# A nanobody against the helical face of a SiaC family protein

The binder covers a mostly helical surface of the SiaC family regulatory phosphoprotein domain-containing protein from Desulfosporosinus, where methionines, isoleucines and a phenylalanine lie among lysines and acidic residues. All structures and effects described here are computed predictions, and real binding may differ.

Target sequence: MERLFIKESKSTPLVDFDSDKGLLVLKGQSYPEDPFAFFKPIIEWVKEYLASNPKTVSLEFTLTYINTSSSKCIMMLLDILEESFDKGLTIDLKWFCNEENEYEQECAQEFQEDYTFPFEIVLV

Starting nanobody (VHH): QVQLVESGGGLVQAGDSLRLACAASGISVDRLWIGWFRQAPGKEREYIARIIAFEGATYYADSVKGRYTISRDNAKNTAYLQMNSLKPEDTANYYCAAVLYTFDGTTESDYDYWGQGTQVTVSS

Modelled complex:
Amino acid sequence: MERLFIKESKSTPLVDFDSDKGLLVLKGQSYPEDPFAFFKPIIEWVKEYLASNPKTVSLEFTLTYINTSSSKCIMMLLDILEESFDKGLTIDLKWFCNEENEYEQECAQEFQEDYTFPFEIVLV
Amino acid sequence: QVQLVESGGGLVQAGDSLRLACAASGISVDRLWIGWFRQAPGKEREYIARIIAFEGATYYADSVKGRYTISRDNAKNTAYLQMNSLKPEDTANYYCAAVLYTFDGTTESDYDYWGQGTQVTVSS
């Protein structure tokens, strides 16, 4: 399916979802004025991608700040992936955090607690 | 895996109130889009109400607006449909349905998980 690319802005992350590589990238900050409007095409892209029954999916997140409403949208996305993991999809997520930034690490850890698929916090 | 079990149906008289429960398992109820549908004898299944994941905004079909209230209790992991001022035409099998994400939520095909239904019979 077609690659989903959204360039980053001050308030929204770069989105680079590539079905050919099986690699889904989010990078930057997220505090859009309308979080459901921003994340809707992202979540719908992933639902369509998973309906094509990929064998493996890798995710790479580098999220320096996310507000509460963006966190809820990211949880919707990861819940959909967890559902597919329960059905046999091979998933791994690497969440990159600055080793000197406790906020980024704590944020990633809170997400990690909710999921059973392979979820690694990578300090950089 | 998400599972839904409805309860609370029964025989009541016109003008009575009744509360249906939809017990969820496999995921926290506040992470689900939850809808209620009903099917009267010889009729197609009709959308009634929905509550959206996380934020919990509620929406109602015109046929029940003002008489029915959808809610959820996260501590009991249960969604509810409060039905007031019941009429004989409300007689139906009532179904609870859920999905992790939908854009709309007003049609059967929007929902992935379904309860078995609970019968409500309103006598005059």
């Amino acid at each position: 399916m077609e690659r989903l690319f959204i360039k980053e802005s001050k308030s929204t992350p770069l989105v680079d979802f590539d079905s050919d590589k099986g690699l889904l990238v989010l990078k930057g900050q997220s505090y859009p004025e309308d979080p459901f409007a921003f994340f809707k095409p992202i979540i719908e892209w992933v639902k369509e991608y998973l309906a094509s029954n990929p064998k493996t999916v890798s995710l790479e997140f580098t999220l320096t700040y996310i507000n509460t409403s963006s966190s809820k949208c990211i949880m919707m996305l990861l819940d959909i992936l967890e559902e597919s993991f329960d059905k046999g999809l091979t998933i791994d997520l690497k969440w990159f955090c600055n080793e000197e930034n406790e906020y980024e690490q704590e944020c990633a850890q809170e997400f990690q607690e909710d999921y059973t698929f392979p979820f690694e916090i990578v300090l950089v | 895996q998400v599972q839904l079990v409805e309860s609370g149906g029964g025989l009541v008289q016109a003008g009575d109130s009744l509360r249906l429960a939809c017990a969820a398992s496999g995921i926290s109820v506040d992470r689900l889009w939850i809808g209620w549908f009903r099917q009267a004898p010889g009729k197609e299944r009709e959308y009634i109400a929905r509550i959206i994941a996380f934020e919990g905004a509620t929406y109602y079909a015109d046929s029940v607006k003002g008489r029915y209230t959808i809610s959820r209790d996260n501590a009991k992991n249960t969604a509810y449909l409060q039905m007031n001022s019941l009429k004989p035409e409300d007689t139906a099998n009532y179904y609870c349905a859920a999905v992790l994400y939908t854009f709309d939520g007003t049609t059967e095909s929007d929902y992935d998980y379904w309860g078995q239904g609970t019968q409500v019979t309103v006598s005059s």

Residues are numbered sequentially along each chain, not by an antibody scheme. Each mutant is compared with the parent sequence, meaning the best design up to that point.

## CDR3 and the helix around target I43

Y101A, in the binder's CDR3, gives a predicted gain. The tyrosine lies against target I43 and E44, whereas alanine touches target M76 and keeps the backbone hydrogen bond to target K47. Binder F103 picks up target F36 and I43, while binder E55 leaves F36. Removing one ring may let the nearby one settle onto hydrophobic surface. The change is carried forward.

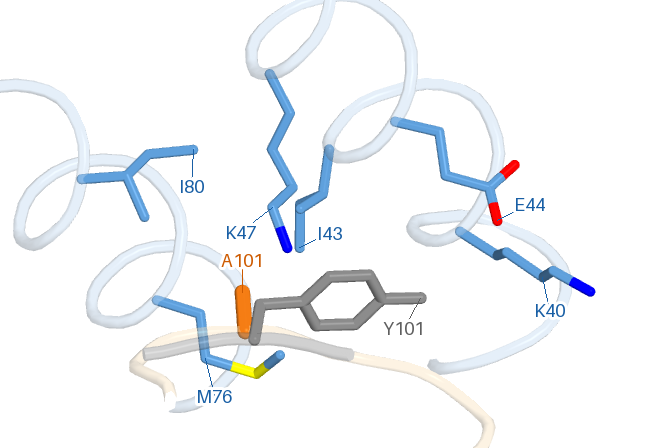
Y101A beside target I43, E44, K47 and M76, with the old side chain gray, the new one orange and target residues blue. These views use one predicted model apiece and draw its polar contacts as dashes; the text goes by what most predictions agree on, which may be fewer bonds.

A101F is predicted to destabilize the complex greatly. The mutant has no reliable bound position, so the fate of alanine's contacts with target K47 and M76 cannot be followed. One possibility is that binder F101 and F103 compete for the same space.

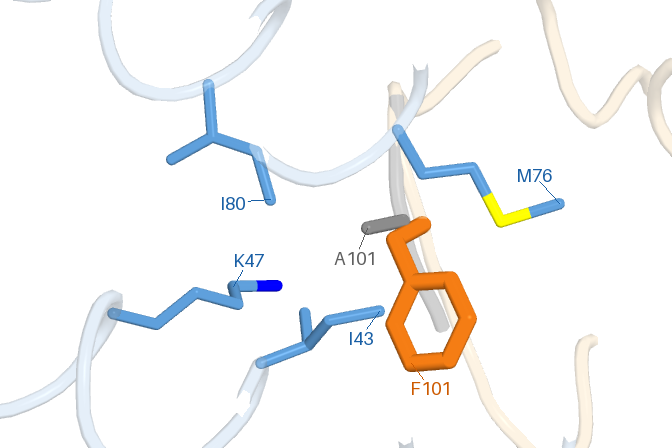
A101F with target I43, K47, M76 and I80.

When A101F is paired with F103D, the modelled interaction gets stronger. Binder F101 keeps the backbone bond to target K47 and covers target F36, K40 and I43, which F103 contacts in the parent sequence. Binder D103 forms a salt bridge with target K40, despite the like charge of target E44 nearby. Since A101F alone is a loss, its value depends on position 103, plausibly because this patch suits a single ring. Both changes are kept.

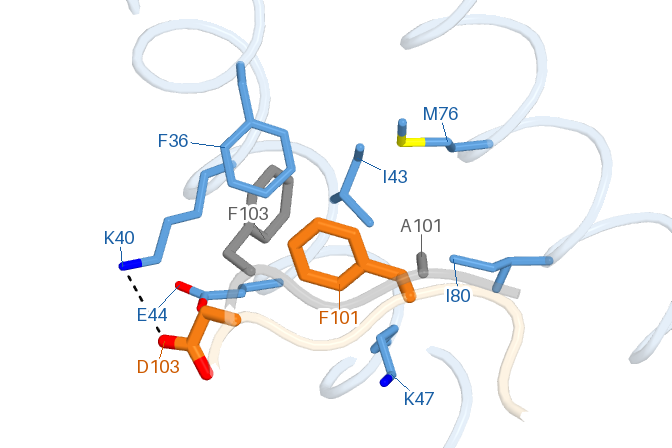
A101F and F103D with target F36, K40, I43, E44 and K47.

## The acidic patch

Y113K, at the end of CDR3, brings a predicted loss. Tyrosine hydrogen-bonds to target E83, while lysine hardly reaches it, and binder W33 also loses contact with target M76. An opposite charge on a flexible side chain apparently does not replace a well-placed hydrogen bond.

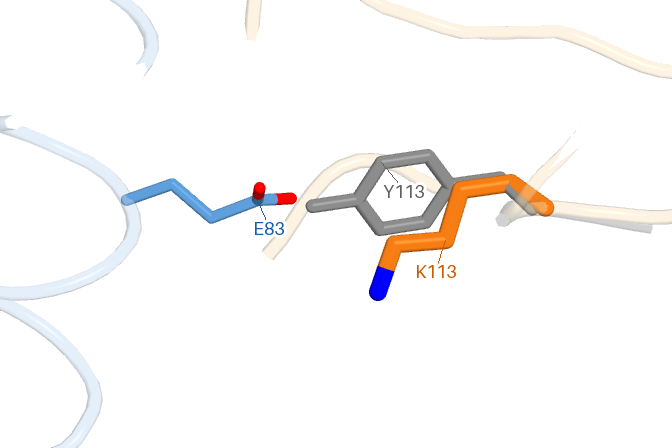
Y113K with target E83.

Combining R31E in CDR1 with Y113F makes the modelled interaction much weaker, leaving no dependable placement. In the parent sequence, binder R31 forms salt bridges with target D79 and D114 and a hydrogen bond to target Y115. Glutamate would probably be repelled there, and phenylalanine lacks tyrosine's hydroxyl for bonding to target E83. The two effects cannot be separated.

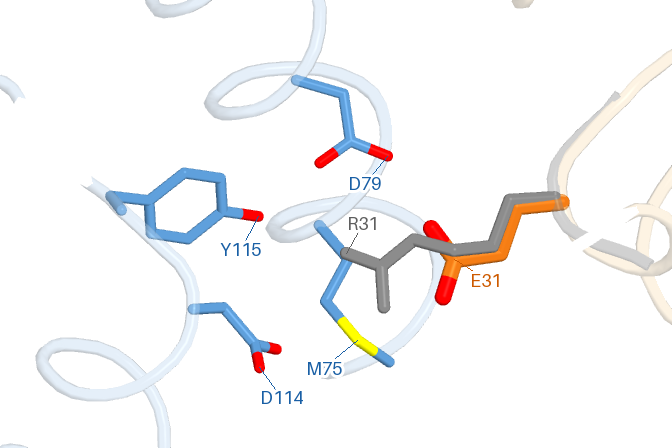
R31E, overlaid on the parent's pose, with target M75, D79, D114 and Y115.

## Around the hydrophobic centre

W33Y in CDR1, together with F101W, leaves predicted stability about the same. Tyrosine only grazes target F36 and M76, against which binder W33 rests. Binder W101 adds packing against target K47 and M76 but loses the backbone bond to K47. These differences may cancel, and the parent sequence stays.

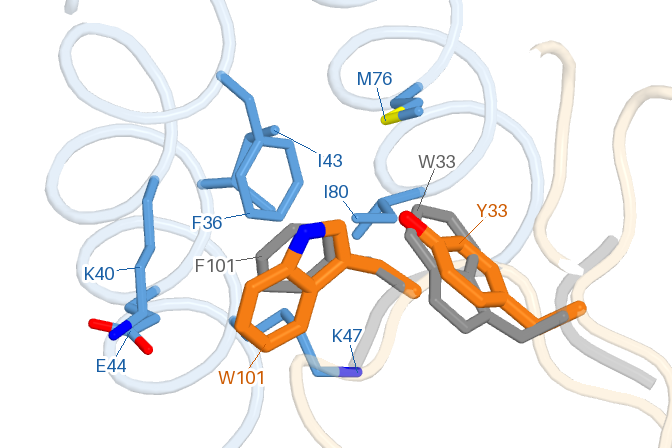
F101W and W33Y with target F36, K40, I43, K47 and M76.

V29I makes no appreciable difference to the modelled interaction. Neither side chain at this CDR1 position holds a steady contact with the target, which probably explains why the extra carbon matters little. Valine is retained.

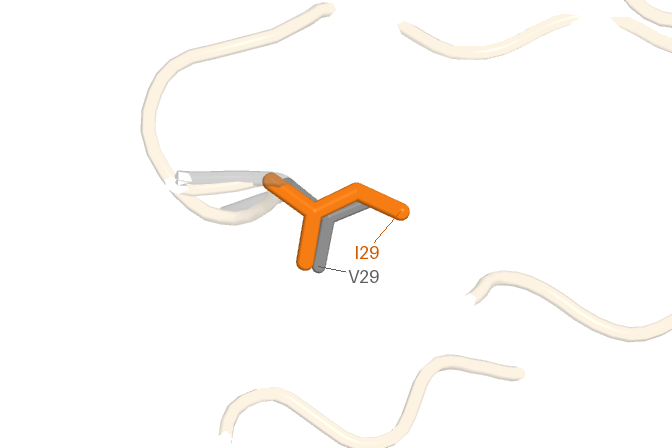
V29I, with no target residue close enough to draw.

W33F is predicted to stabilize the complex. Tryptophan contacts target F36 and M76, and phenylalanine keeps only M76. The smaller, nonpolar ring may fit more comfortably beside the methionine, but the contacts alone do not explain the gain. F33 joins the parent sequence.

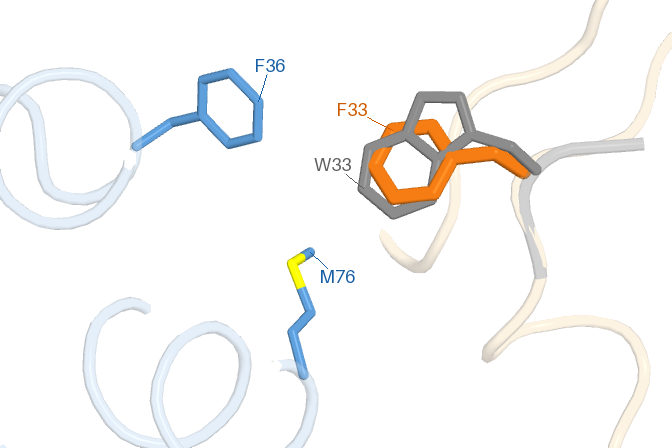
W33F with target F36 and M76.

A large predicted loss follows from F54V in CDR2 with F101I. Binder F54 lies across target K72, M75 and M76, whereas valine touches target F36 instead. Binder I101 gives up target F36 and M76 and picks up E44.

The binder's CDR1 contacts shift too: I27 meets target D79, D30 pairs with target K72, and R31 takes over target M76 from F33 while losing target D114 and Y115. Replacing both rings with smaller, branched side chains seems to reseat the binder less favorably.

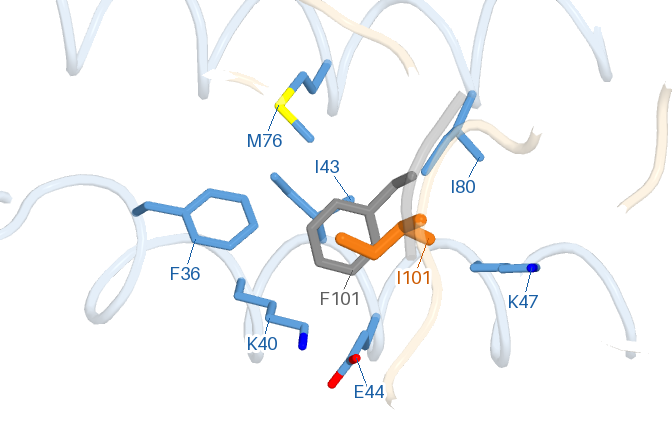
F101I with target F36, K40, I43, E44, K47 and M76.

With F54D alone, the modelled interaction gets far weaker. Aspartate still touches target K72 and adds a salt bridge to it, but loses target M75 and M76. Binder R31 also leaves M75, and binder D112 is no longer near target E83. Covering the methionines appears to be worth much more than the new charge pair.

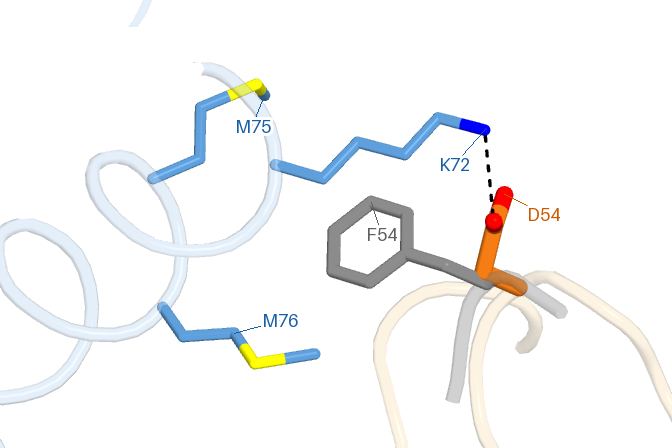
F54D with target K72, M75 and M76.

A53I in CDR2 plus L100A in CDR3 is predicted to destabilize the complex severely, and the binder cannot be placed with confidence. In the parent sequence, A53 just brushes target M76, and L100 rests on target D79, I80 and E83. Isoleucine may crowd the interface, alanine may leave a gap, or both.

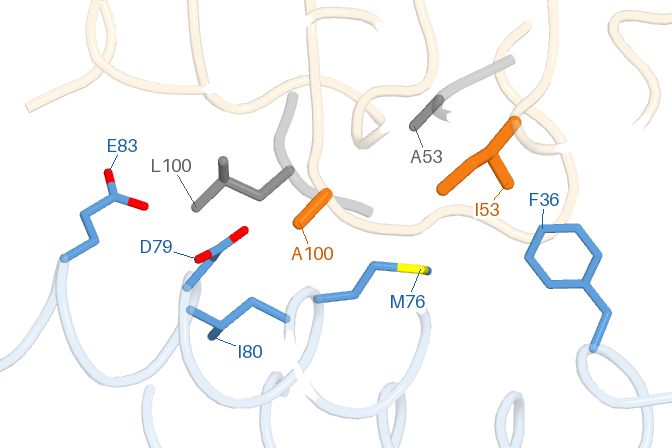
L100A and A53I with target F36, M76, D79, I80 and E83.

## The rim and neighbouring contacts

T102Y, in CDR3, produces a large predicted loss. Threonine and tyrosine both make only marginal contact with target F36, so the contacts offer no explanation. A bulky ring might disturb the loop between binder F101 and D103.

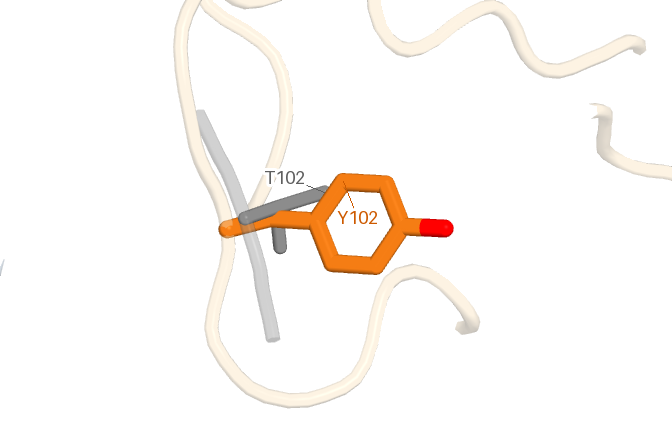
T102Y, with no target residue near enough to show.

The CDR1 change I27E weakens the modelled interaction sharply. Isoleucine only skims target D79, but glutamate puts a negative charge beside it, and binder R31 loses target M75 and its hydrogen bond to target Y115. Repulsion probably unsettles the loop, even from a position with little contact of its own.

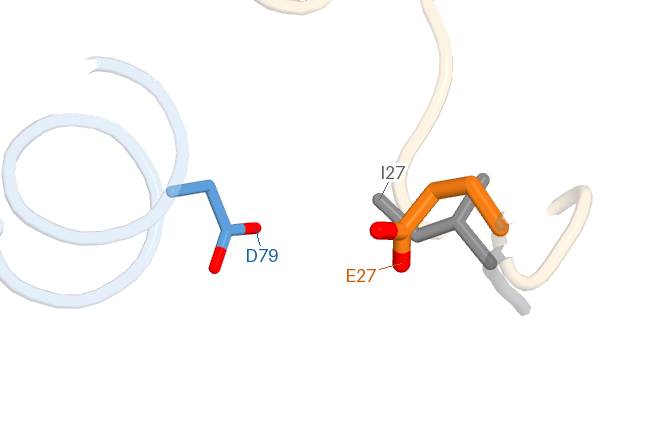
I27E with target D79.

For F33L with D103F, the predicted loss is large, and no trustworthy complex emerges. The mutant gives up the ring that meets target M76 and the carboxylate that pairs with target K40. It also restores phenylalanine at both binder 101 and 103, as in the lone A101F mutant, although F33L may share the responsibility.

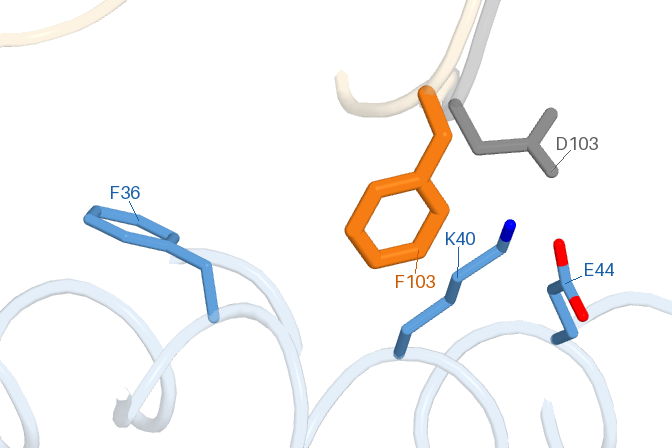
D103F with target F36, K40 and E44.

T102R is predicted to destabilize the complex. Threonine's slight contact with target F36 disappears, and arginine finds no lasting partner. Binder R31 loses target M75, while binder D103 no longer sits close to target E44. As with tyrosine here, an effect on loop shape is plausible but unproven.

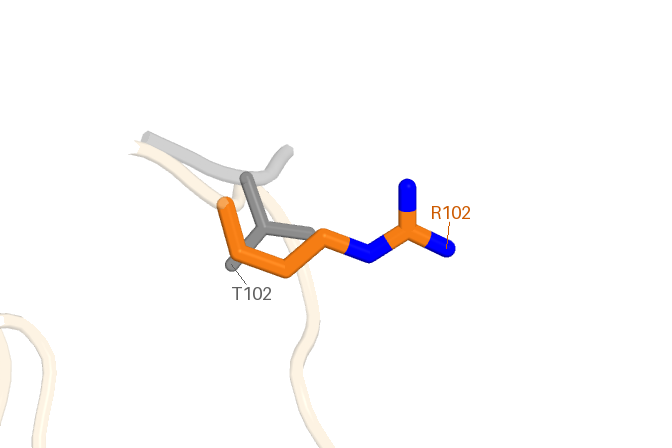
T102R, with no target residue within drawing range.

With F54V and Y113D together, the modelled interaction becomes much weaker and the binder's position is uncertain. Valine removes the ring that covers target K72, M75 and M76, while aspartate replaces a hydrogen bond to target E83 with likely repulsion. Either could contribute.

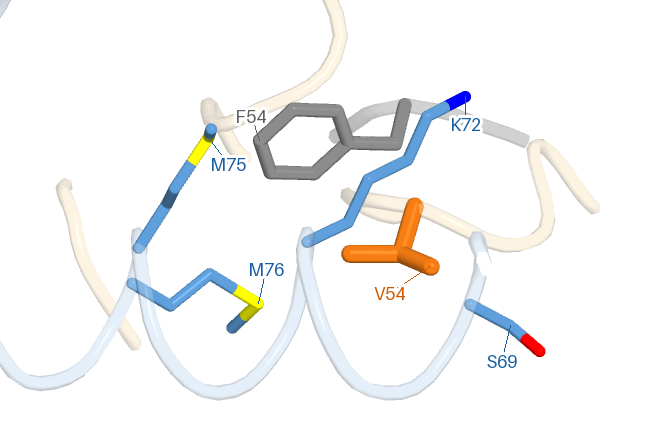
F54V with target S69, K72, M75 and M76.

## The whole interface

The best design carries W33F, Y101F and F103D. Its interface is confidently modelled, with a large predicted gain over the start.

Final sequence: QVQLVESGGGLVQAGDSLRLACAASGISVDRLFIGWFRQAPGKEREYIARIIAFEGATYYADSVKGRYTISRDNAKNTAYLQMNSLKPEDTANYYCAAVLFTDDGTTESDYDYWGQGTQVTVSS

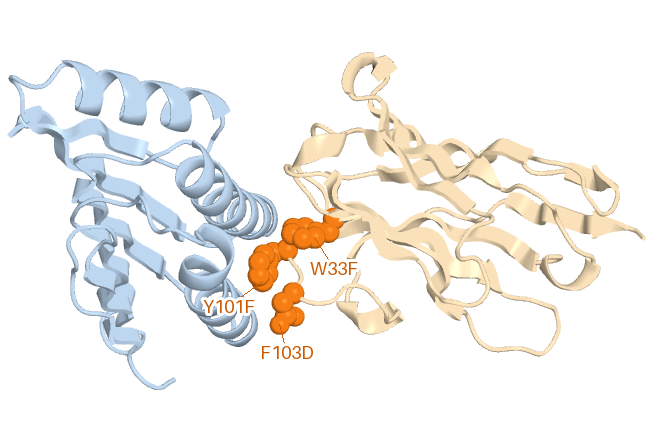
The final complex, with the target pale blue, the binder pale orange and side chains that differ from the start as orange spheres.

The predictions favor a hydrophobic centre built largely from phenylalanines. Binder F54 covers target K72, M75 and M76, binder F33 meets M76, and binder F101 spans target F36, K40, I43, K47 and M76. Binder L100 extends the packing to target I80.

Around this centre, they favor matched polar partners: arginine at binder 31 for target D79, D114 and Y115, tyrosine at 113 for target E83, and aspartate at 103, alongside F101, for target K40.

They disfavor new negative charge beside the target's acidic patch, loss of the ring at binder 54, phenylalanine at both 101 and 103, and large replacements for binder T102.